The target is a cupin from Pseudomonadota.

Target sequence: MSQTHIFPLASIKRIPRGSGIETTPLVTHFTAPDAKFTTGMSVYPKGLGAPLHKHNCDEQVTLLEGQGEVEVDGEITPLVKYDTTYIPAGKVHAFRNTGEEPMRILWIYASMKVTRTFEGSDEEVEHLSAKDLMGQNP

Starting antibody Fv, with the heavy and light chains each numbered sequentially: VH: EVQLVQSGAEVKKPGESLNISCKASGYNFASSFAAWVRQLPGKGLEWMGIIMPLRSLTRYSPSFQGQVTISADKSISTAYLQWRSLKASDSAVYYCARGKTGITRLDLWGRGTLVTVSS VL: QSVLTQPPSVSGAPGQRVTISCAGSSSNSLGGVYVYWYQQLPGTAPKLLIYGNDKRPSGVPDRFSGSKSGTSASLAITGLQAEDEADYYCQSTNNGPPVTVVFGTGTKVTVL

Predicted complex (target, then binder):
């Protein structure tokens, strides 16, 4: 039976992802197991971004703070506050901070079971698992 | 018709300023990207930088940062490449090009503007 | 600092196949995962020929094909025709952020 969940931001522990990158999980398999999607926020320090990768599901990303860029299948688009990117499953992409301040993004995955495959690897890793590192070179 | 029309050839002396233009028609100029590409005589293509006019958001090649200014006027769908003080080494053909949705795929090109800088 | 190296020239007779390589140097291989190709006919502006490694824009004949393997890319022209005599440039990116664009050194194709 599905339950309403409220996630006060102050009560949520941040997950370090390496290099000062942090993730704030919101709606996840662990926090709302009956939900049909996964959401959270990530903060990227100046000069940092995700390695190129793809997912098993569709993704939407909204830039909440700072400025950045997104690469999708080789096309690079600069992003500013509140720009939103829709990324179909299987598209190779990465978000990167191009500004002087931290970049915060809100991400939404269209699945409770989310995987990431980094470019140059065939291994599907589970989202937020020990192998799921977002900084440069773990 | 979808096109980029560049300003005419220029003959200048070292130390003079210059502003060349690239006028777009047939598409949403403000939300696309306008790139500038240099071609020195007998040489290859060099990406100079790009602007998204809607946000006045510019990005420059490190080789051209501080050497030129890229700007745009959305009201007349025109991108600009400007020099404060020309050098003889600036003699080249300068192309503008469109990135429809981003900076990498340059799918529409102007015919080029020949700039000659000599004493 | 990134350099995309292409052979200065290649040649072929009409009907033959020619290939043009594009390789990154040192630590900046191809920069990004994706490579683009442009044709520049004598006295004209460049024209987009291949995007996303191997995709052709509408209106580009299928005798032009692109491929990428590891840190190098290739443009192939089959059924070579006199009008294919031009300069060809690959394009990729430097590492970012912010990412910037880089062109290859260029290859002149001569039809014998």
């Amino acid at each position: 039976m599905s339950q309403t969940h409220i996630f006060p931001l102050a009560s949520i522990k941040r997950i370090p992802r390496g290099s000062g990158i942090e993730t704030t999980p919101l709606v996840t398999h662990f926090t709302a197991p009956d939900a049909k999607f996964t959401t959270g926020m990530s903060v990227y320090p100046k000069g940092l971004g995700a390695p190129l990768h793809k997912h098993n599901c569709d993704e939407q990303v909204t830039l909440l703070e700072g400025q950045g860029e997104v690469e999708v299948d080789g096309e690079i688009t600069p992003l500013v506050k509140y720009d939103t990117t829709y990324i179909p499953a299987g598209k190779v992409h990465a978000f990167r901070n191009t500004g002087e301040e931290p970049m915060r993004i809100l991400w939404i995955y269209a699945s409770m079971k989310v995987t990431r495959t980094f470019e140059g690897s065939d291994e599907e890793v589970e989202h937020l698992s020990a192998k799921d590192l977002m900084g440069q070179n773990p | 018709e979808v096109q980029l029309v560049q300003s005419g050839a220029e003959v200048k002396k070292p130390g003079e300023s210059l502003n060349i233009s690239c006028k777009a028609s047939g598409y949403n100029f403000a939300s696309s990207f306008a790139a500038w590409v240099r071609q020195l005589p007998g040489k290859g293509l060099e990406w100079m930088g790009i602007i998204m006019p809607l946000r006045s958001l510019t990005r420059y090649s490190p080789s051209f940062q501080g050497q030129v200014t890229i700007s745009a006027d959305k009201s007349i769908s025109t991108a600009y490449l400007q020099w404060r003080s020309l050098k003889a080494s600036d003699s080249a053909v300068y192309y503008c090009a469109r990135g429809k949705t981003g900076i990498t795929r340059l799918d529409l090109w102007g015919r080029g503007t020949l700039v000659t800088v000599s004493s | 600092q990134s350099v995309l190296t292409q052979p200065p020239s290649v040649s072929g007779a009409p009907g033959q196949r020619v290939t043009i390589s594009c390789a990154g140097s040192s630590s900046n291989s191809l920069g990004g995962v994706y490579v683009y190709w442009y044709q520049q006919l004598p006295g004209t502006a460049p024209k987009l020929l291949i995007y996303g490694n191997d995709k052709r824009p509408s209106g580009v004949p299928d005798r032009f094909s692109g491929s990428k393997s590891g840190t190098s890319a290739s443009l192939a022209i089959t059924g070579l025709q006199a009008e294919d005599e031009a300069d060809y440039y690959c394009q990729s990116t430097n590492n970012g952020p912010p990412v910037t664009v880089v062109f290859g050194t260029g290859t002149k194709v001569t039809v014998l």

All structures and binding outcomes described here come from computational prediction, not measurement.

The first candidate, light V99R, is predicted to bind more tightly than the starting design. Light Val99, in CDR-L3, makes a backbone hydrogen bond to target Glu69 and rests against target Glu69 and Ile76. Arginine keeps these contacts and adds a salt bridge to target Glu71, although it also lies against the like-charged target Arg96. Elsewhere, light Val33 leaves target Leu52 and Glu119, and light Tyr34 loses its hydrogen bond to target Asp73. A long, positive side chain plausibly suits the nearby glutamates well enough to outweigh those costs. This candidate becomes the working design.

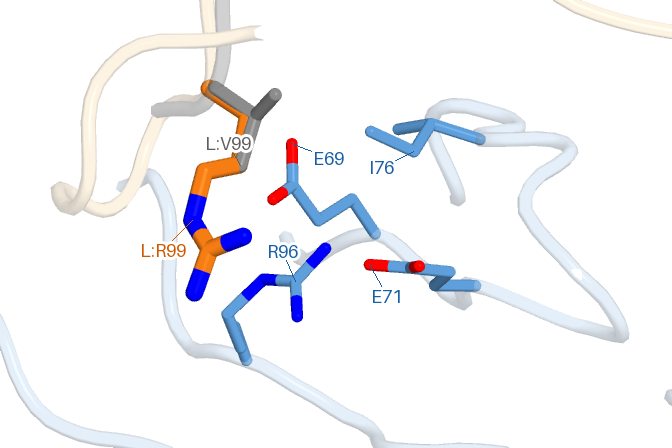
Light V99R with target Glu69, Glu71, Ile76 and Arg96, showing the old side chain in gray, the new one in orange and target residues in blue. Throughout, dashed lines are the polar contacts of just the one model drawn; the description keeps to bonds found in a majority of the models.

After heavy L57M and light R99E, predicted binding deteriorates sharply. Heavy Leu57, in CDR-H2, lies against target Pro78, and methionine extends that contact to target Val80. At light 99, glutamate trades the salt bridge with target Glu71 for one with target Arg96 and puts negative charge beside target Glu69. Repulsion from the acidic surface is the likelier cause, though the two substitutions cannot be separated. Neither is kept.

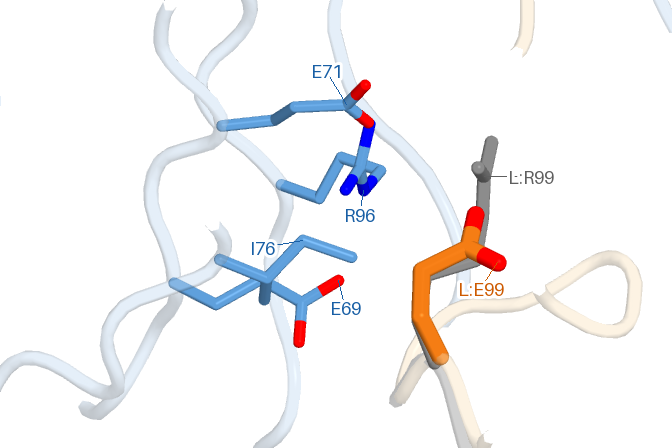
Light R99E with target Glu69, Glu71, Ile76 and Arg96.

The candidate carrying light Y34D and light Y36F is classified by the prediction as affinity-reducing. In CDR-L1, light Tyr34 covers target Asp73 and Gly74, whereas aspartate reaches only the glycine. Phenylalanine lacks the hydroxyl with which light Tyr36 bonds to the backbone of target Gly74. Heavy Arg59 gains contact with target Pro78, while light Arg99 loses its salt bridge. Either substitution could loosen the hold on this target loop, and both tyrosines stay.

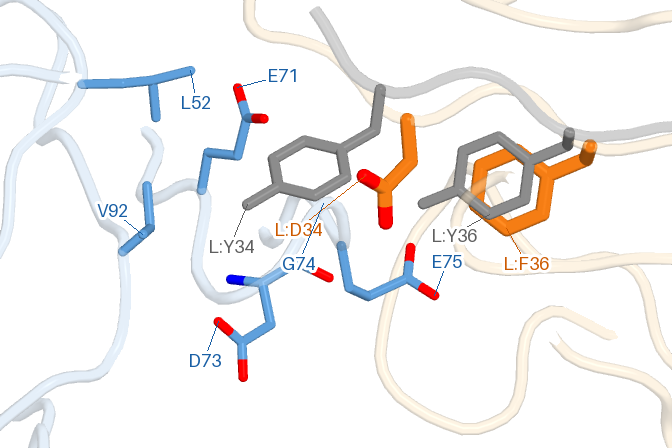
Light Y34D and Y36F with target Leu52, Glu71, Asp73, Gly74, Glu75 and Val92.

For heavy R105Y, the computed binding verdict is unfavorable. Heavy Arg105, in CDR-H3, engages target Glu75 through a salt bridge and a backbone hydrogen bond, but tyrosine only grazes it. Despite some added packing elsewhere on the heavy chain, light Tyr36 loses its bond to target Gly74, and light Arg99 no longer rests against target Glu69. The rigid ring may fit poorly and disturb its surroundings. The working design is unchanged.

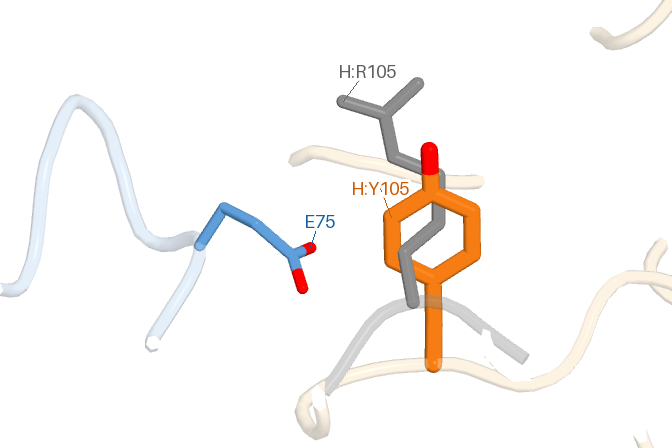
Heavy R105Y with target Glu75.

With heavy R59M and light P98A, predicted affinity is severely compromised. In the working design, heavy Arg59 in CDR-H2 forms a salt bridge with target Glu69, and light Pro98 in CDR-L3 sits against target Thr98. The candidate cannot be placed reliably on the target, so there are no new contacts to interpret. Losing the charge pair, the stiffness of proline or both could be responsible. Both substitutions are dropped.

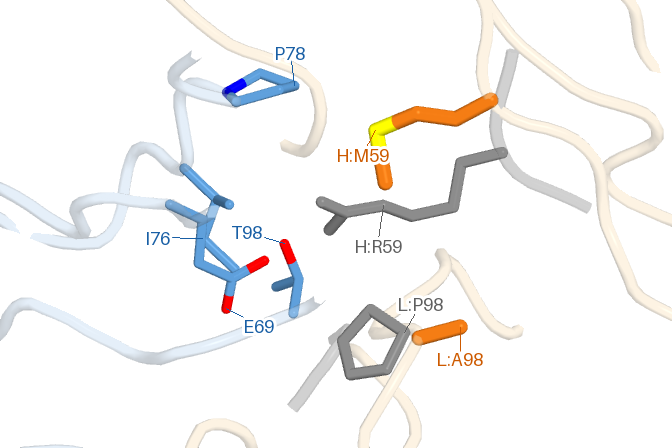
Heavy R59M and light P98A with target Glu69, Ile76, Pro78 and Thr98.

Heavy S32N with light N94L is flagged as probably indistinguishable from the working design in predicted binding. These positions, in CDR-H1 and CDR-L3 respectively, make no lasting contact with the target before or after. Packing increases around target Glu75 and Leu52, while the salt bridge between light Arg99 and target Glu71 disappears. The shifts may cancel, or that particular bridge may be dispensable. Neither substitution is carried forward.

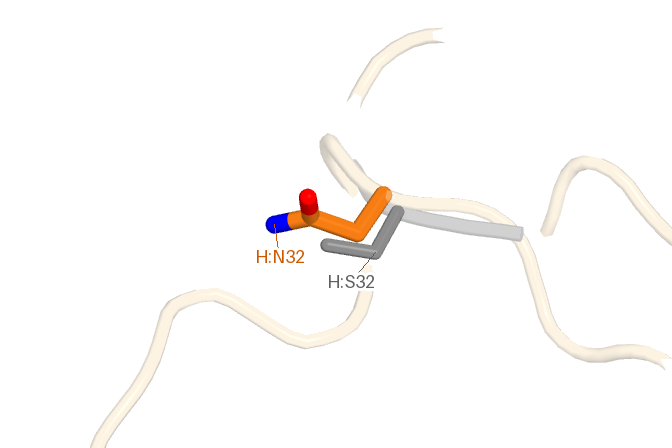
Heavy S32N, with no target residue near enough to draw.

Following heavy G102A and light Y36E, modelled binding deteriorates. Heavy Gly102, in CDR-H3, only brushes the target strand from Glu75 to Thr77, and alanine settles against target Glu75 and Ile76. Heavy Arg105 gains contacts nearby, but heavy Thr104 loses its hydrogen bond to target Glu75 and its packing against target Ile76. Meanwhile, glutamate at light 36 gives up the bond to target Gly74 and finds no stable partner. Crowding within CDR-H3 and added negative charge near an acidic surface are both plausible causes. The candidate is set aside.

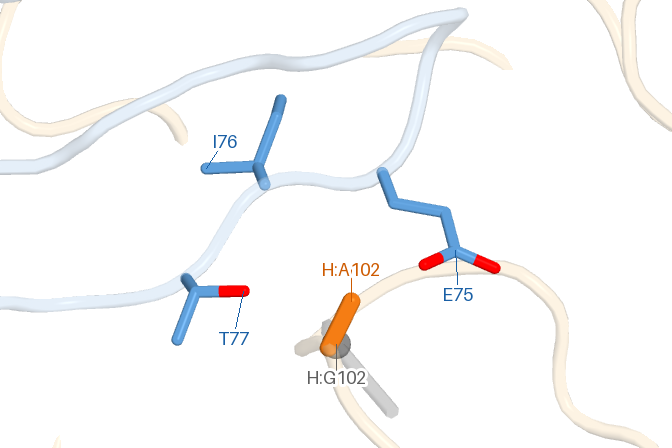
Heavy G102A with target Glu75, Ile76 and Thr77.

The pairing of heavy R59S and light Y34W is predicted to be strongly affinity-reducing. Serine loses the salt bridge from heavy Arg59 to target Glu69. Tryptophan preserves the tyrosine's packing against target Asp73 and Gly74 and adds a hydrogen bond to the aspartate's backbone. Heavy Leu57 and Ile103 also come away from target Pro78, and light Arg99 loses packing against target Glu69. Both candidates lacking heavy Arg59 fare very badly, which suggests that it is an anchor, although neither isolates it. The working design stands.

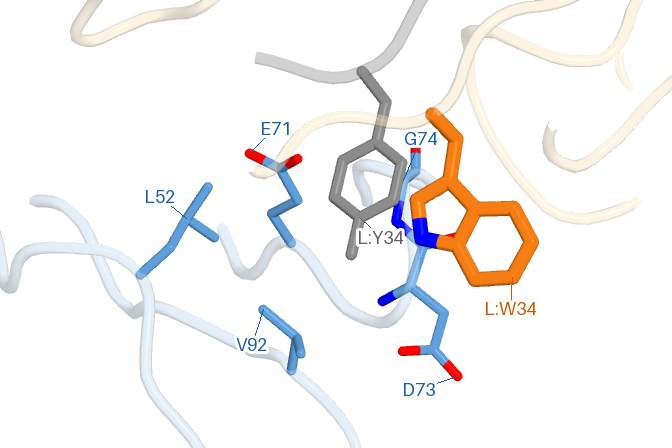
Light Y34W with target Leu52, Glu71, Asp73, Gly74 and Val92.

Turning to heavy T104Y, the predicted verdict on binding is highly unfavorable. Heavy Thr104, in CDR-H3, hydrogen-bonds to target Glu75 and the backbone of target Gly74 while leaning on target Ile76. With tyrosine, no trustworthy bound arrangement emerges. A reasonable inference is that this closely fitted polar site has no room for a large ring. The substitution is rejected.

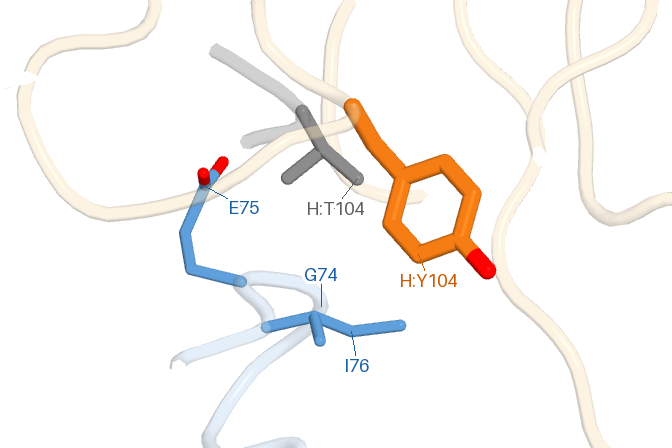
Heavy T104Y with target Gly74, Glu75 and Ile76.

For light Y34D alone, computed affinity is compromised. Aspartate again keeps contact with target Gly74 and loses target Asp73, and heavy Arg59 again picks up target Pro78. This substitution is therefore harmful even with light Tyr36 intact, probably because it replaces a broad ring with a short, negative side chain near the target's own aspartate. Light Tyr34 is retained.

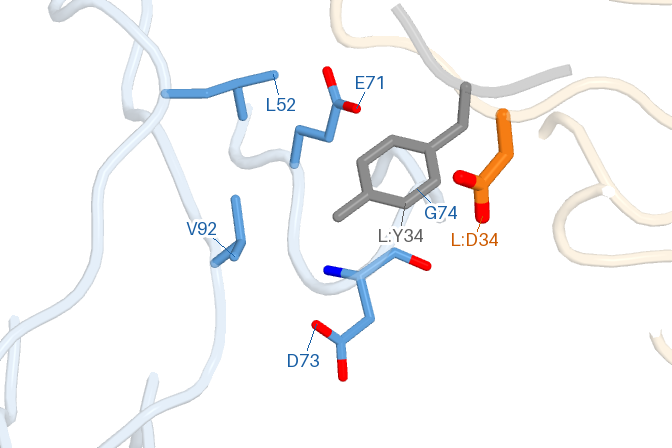
Light Y34D with target Leu52, Glu71, Asp73, Gly74 and Val92.

Heavy R105N is expected to bind about as tightly as the working design. Arginine's salt bridge and backbone hydrogen bond to target Glu75 give way to simple packing against that residue. The charge pair thus appears unnecessary, and the earlier setback with tyrosine more likely reflects shape or bulk. With no clear gain, the substitution is not adopted.

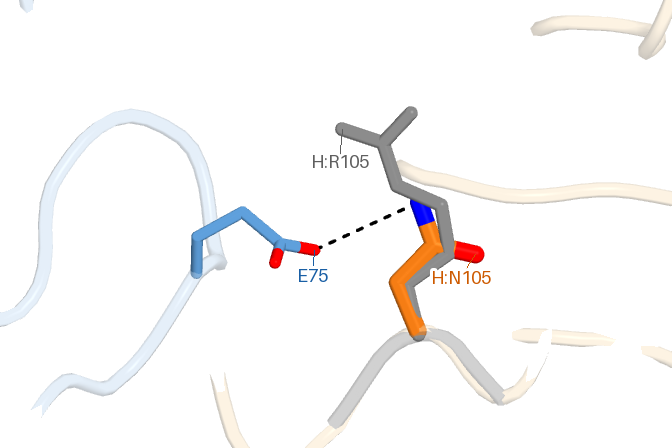
Heavy R105N with target Glu75.

After light T93S, predicted binding remains comparable. Threonine and serine at this CDR-L3 position both just skim target Ile76, so the methyl group that distinguishes them seems to contribute little. The working design keeps threonine.

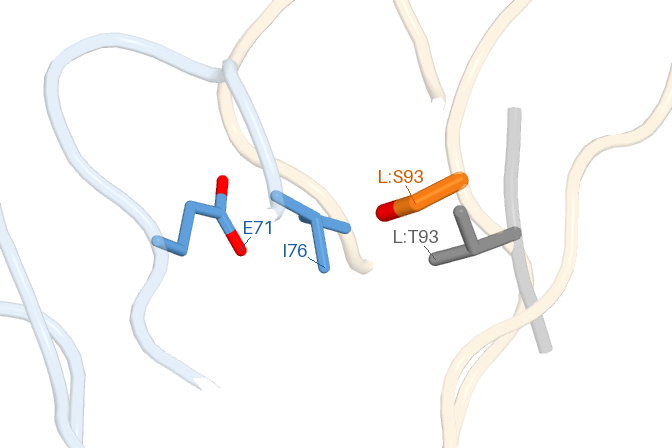
Light T93S with target Glu71 and Ile76.

The candidate with light N28I and light R99V is computed to be strongly affinity-reducing. Light 28, in CDR-L1, has no persistent target contact as either residue. Valine at light 99 still touches target Ile76 but lacks arginine's contacts with target Glu69, Glu71 and Arg96. Heavy Leu57 and Ile103 lose target Pro78, and light Pro97 loses target Arg96. Undoing the earlier gain probably explains much of this, but the drop is larger than that gain, so an indirect effect of light N28I is possible. Neither substitution is kept.

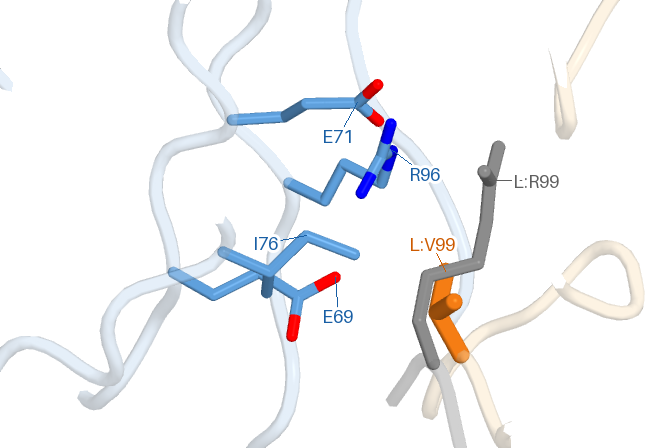
Light R99V with target Glu69, Glu71, Ile76 and Arg96.

Heavy T104N with heavy R105K is flagged by the prediction as probably tighter than the working design. Asparagine retains threonine's bond to the backbone of target Gly74 and its packing against target Ile76, while exchanging the bond to target Glu75 for one to the Ile76 backbone. Lysine lies against target Glu75 without arginine's salt bridge or backbone hydrogen bond. Asparagine's amide, which can both donate and accept hydrogen bonds, may match the exposed target backbone especially well, but the credit belongs to the pair. Both substitutions are carried forward.

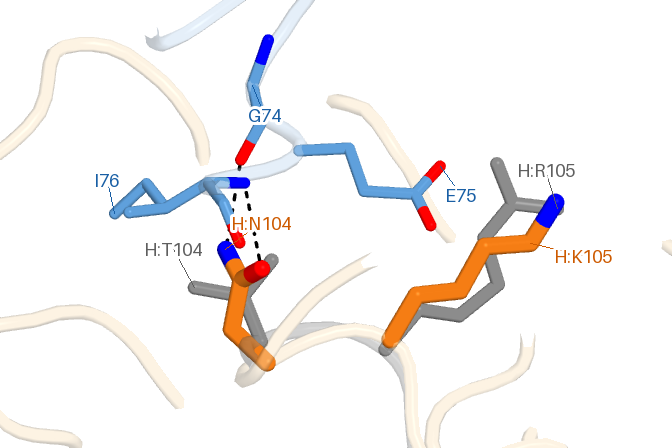
Heavy T104N and R105K with target Gly74, Glu75 and Ile76.

The best design overall combines light V99R, heavy T104N and heavy R105K. It is predicted to bind far better than the starting design, and its interface is modelled with confidence.

Final sequence: VH: EVQLVQSGAEVKKPGESLNISCKASGYNFASSFAAWVRQLPGKGLEWMGIIMPLRSLTRYSPSFQGQVTISADKSISTAYLQWRSLKASDSAVYYCARGKTGINKLDLWGRGTLVTVSS VL: QSVLTQPPSVSGAPGQRVTISCAGSSSNSLGGVYVYWYQQLPGTAPKLLIYGNDKRPSGVPDRFSGSKSGTSASLAITGLQAEDEADYYCQSTNNGPPRTVVFGTGTKVTVL

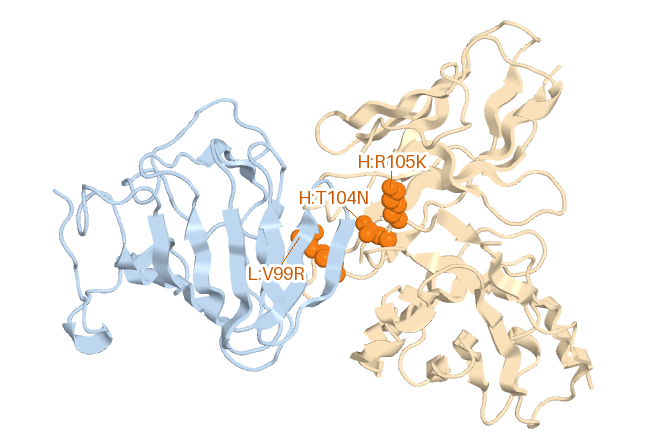
The whole final complex, with the target in pale blue, the binder in pale orange and the side chains changed by light V99R, heavy T104N and heavy R105K as orange spheres.

The predictions favor a binder that fits closely along the target from Asp73 to Pro78 and brings positive charge to the acidic residues nearby. Heavy residues 101 to 103 use their backbone to hydrogen-bond along this stretch, while heavy Phe33, Leu57 and Ile103 supply hydrophobic contact with target Pro78. Heavy 104 suits a small polar side chain, with asparagine doing best when paired with lysine at heavy 105, a position that appears not to need a salt bridge. Light Tyr34 lays a ring over target Asp73 and Gly74, and light Tyr36 offers a hydroxyl to that glycine's backbone.

Around target Glu69, the predictions favor arginine at light 99, even though its bridge to target Glu71 is absent from the final complex, and probably arginine at heavy 59 too. Heavy Arg55 pairs with target Asp83, and light Pro97 and Pro98 rest against target Arg96 and Thr98 respectively, though their individual contributions are untested. The substitutions tried at heavy 32, light 93 and light 94 make little difference. The predictions argue against tyrosine at heavy 104 or 105 and aspartate at light 34 and, on the weaker evidence of paired substitutions, against glutamate at light 36 or 99 and the removal of heavy Arg59.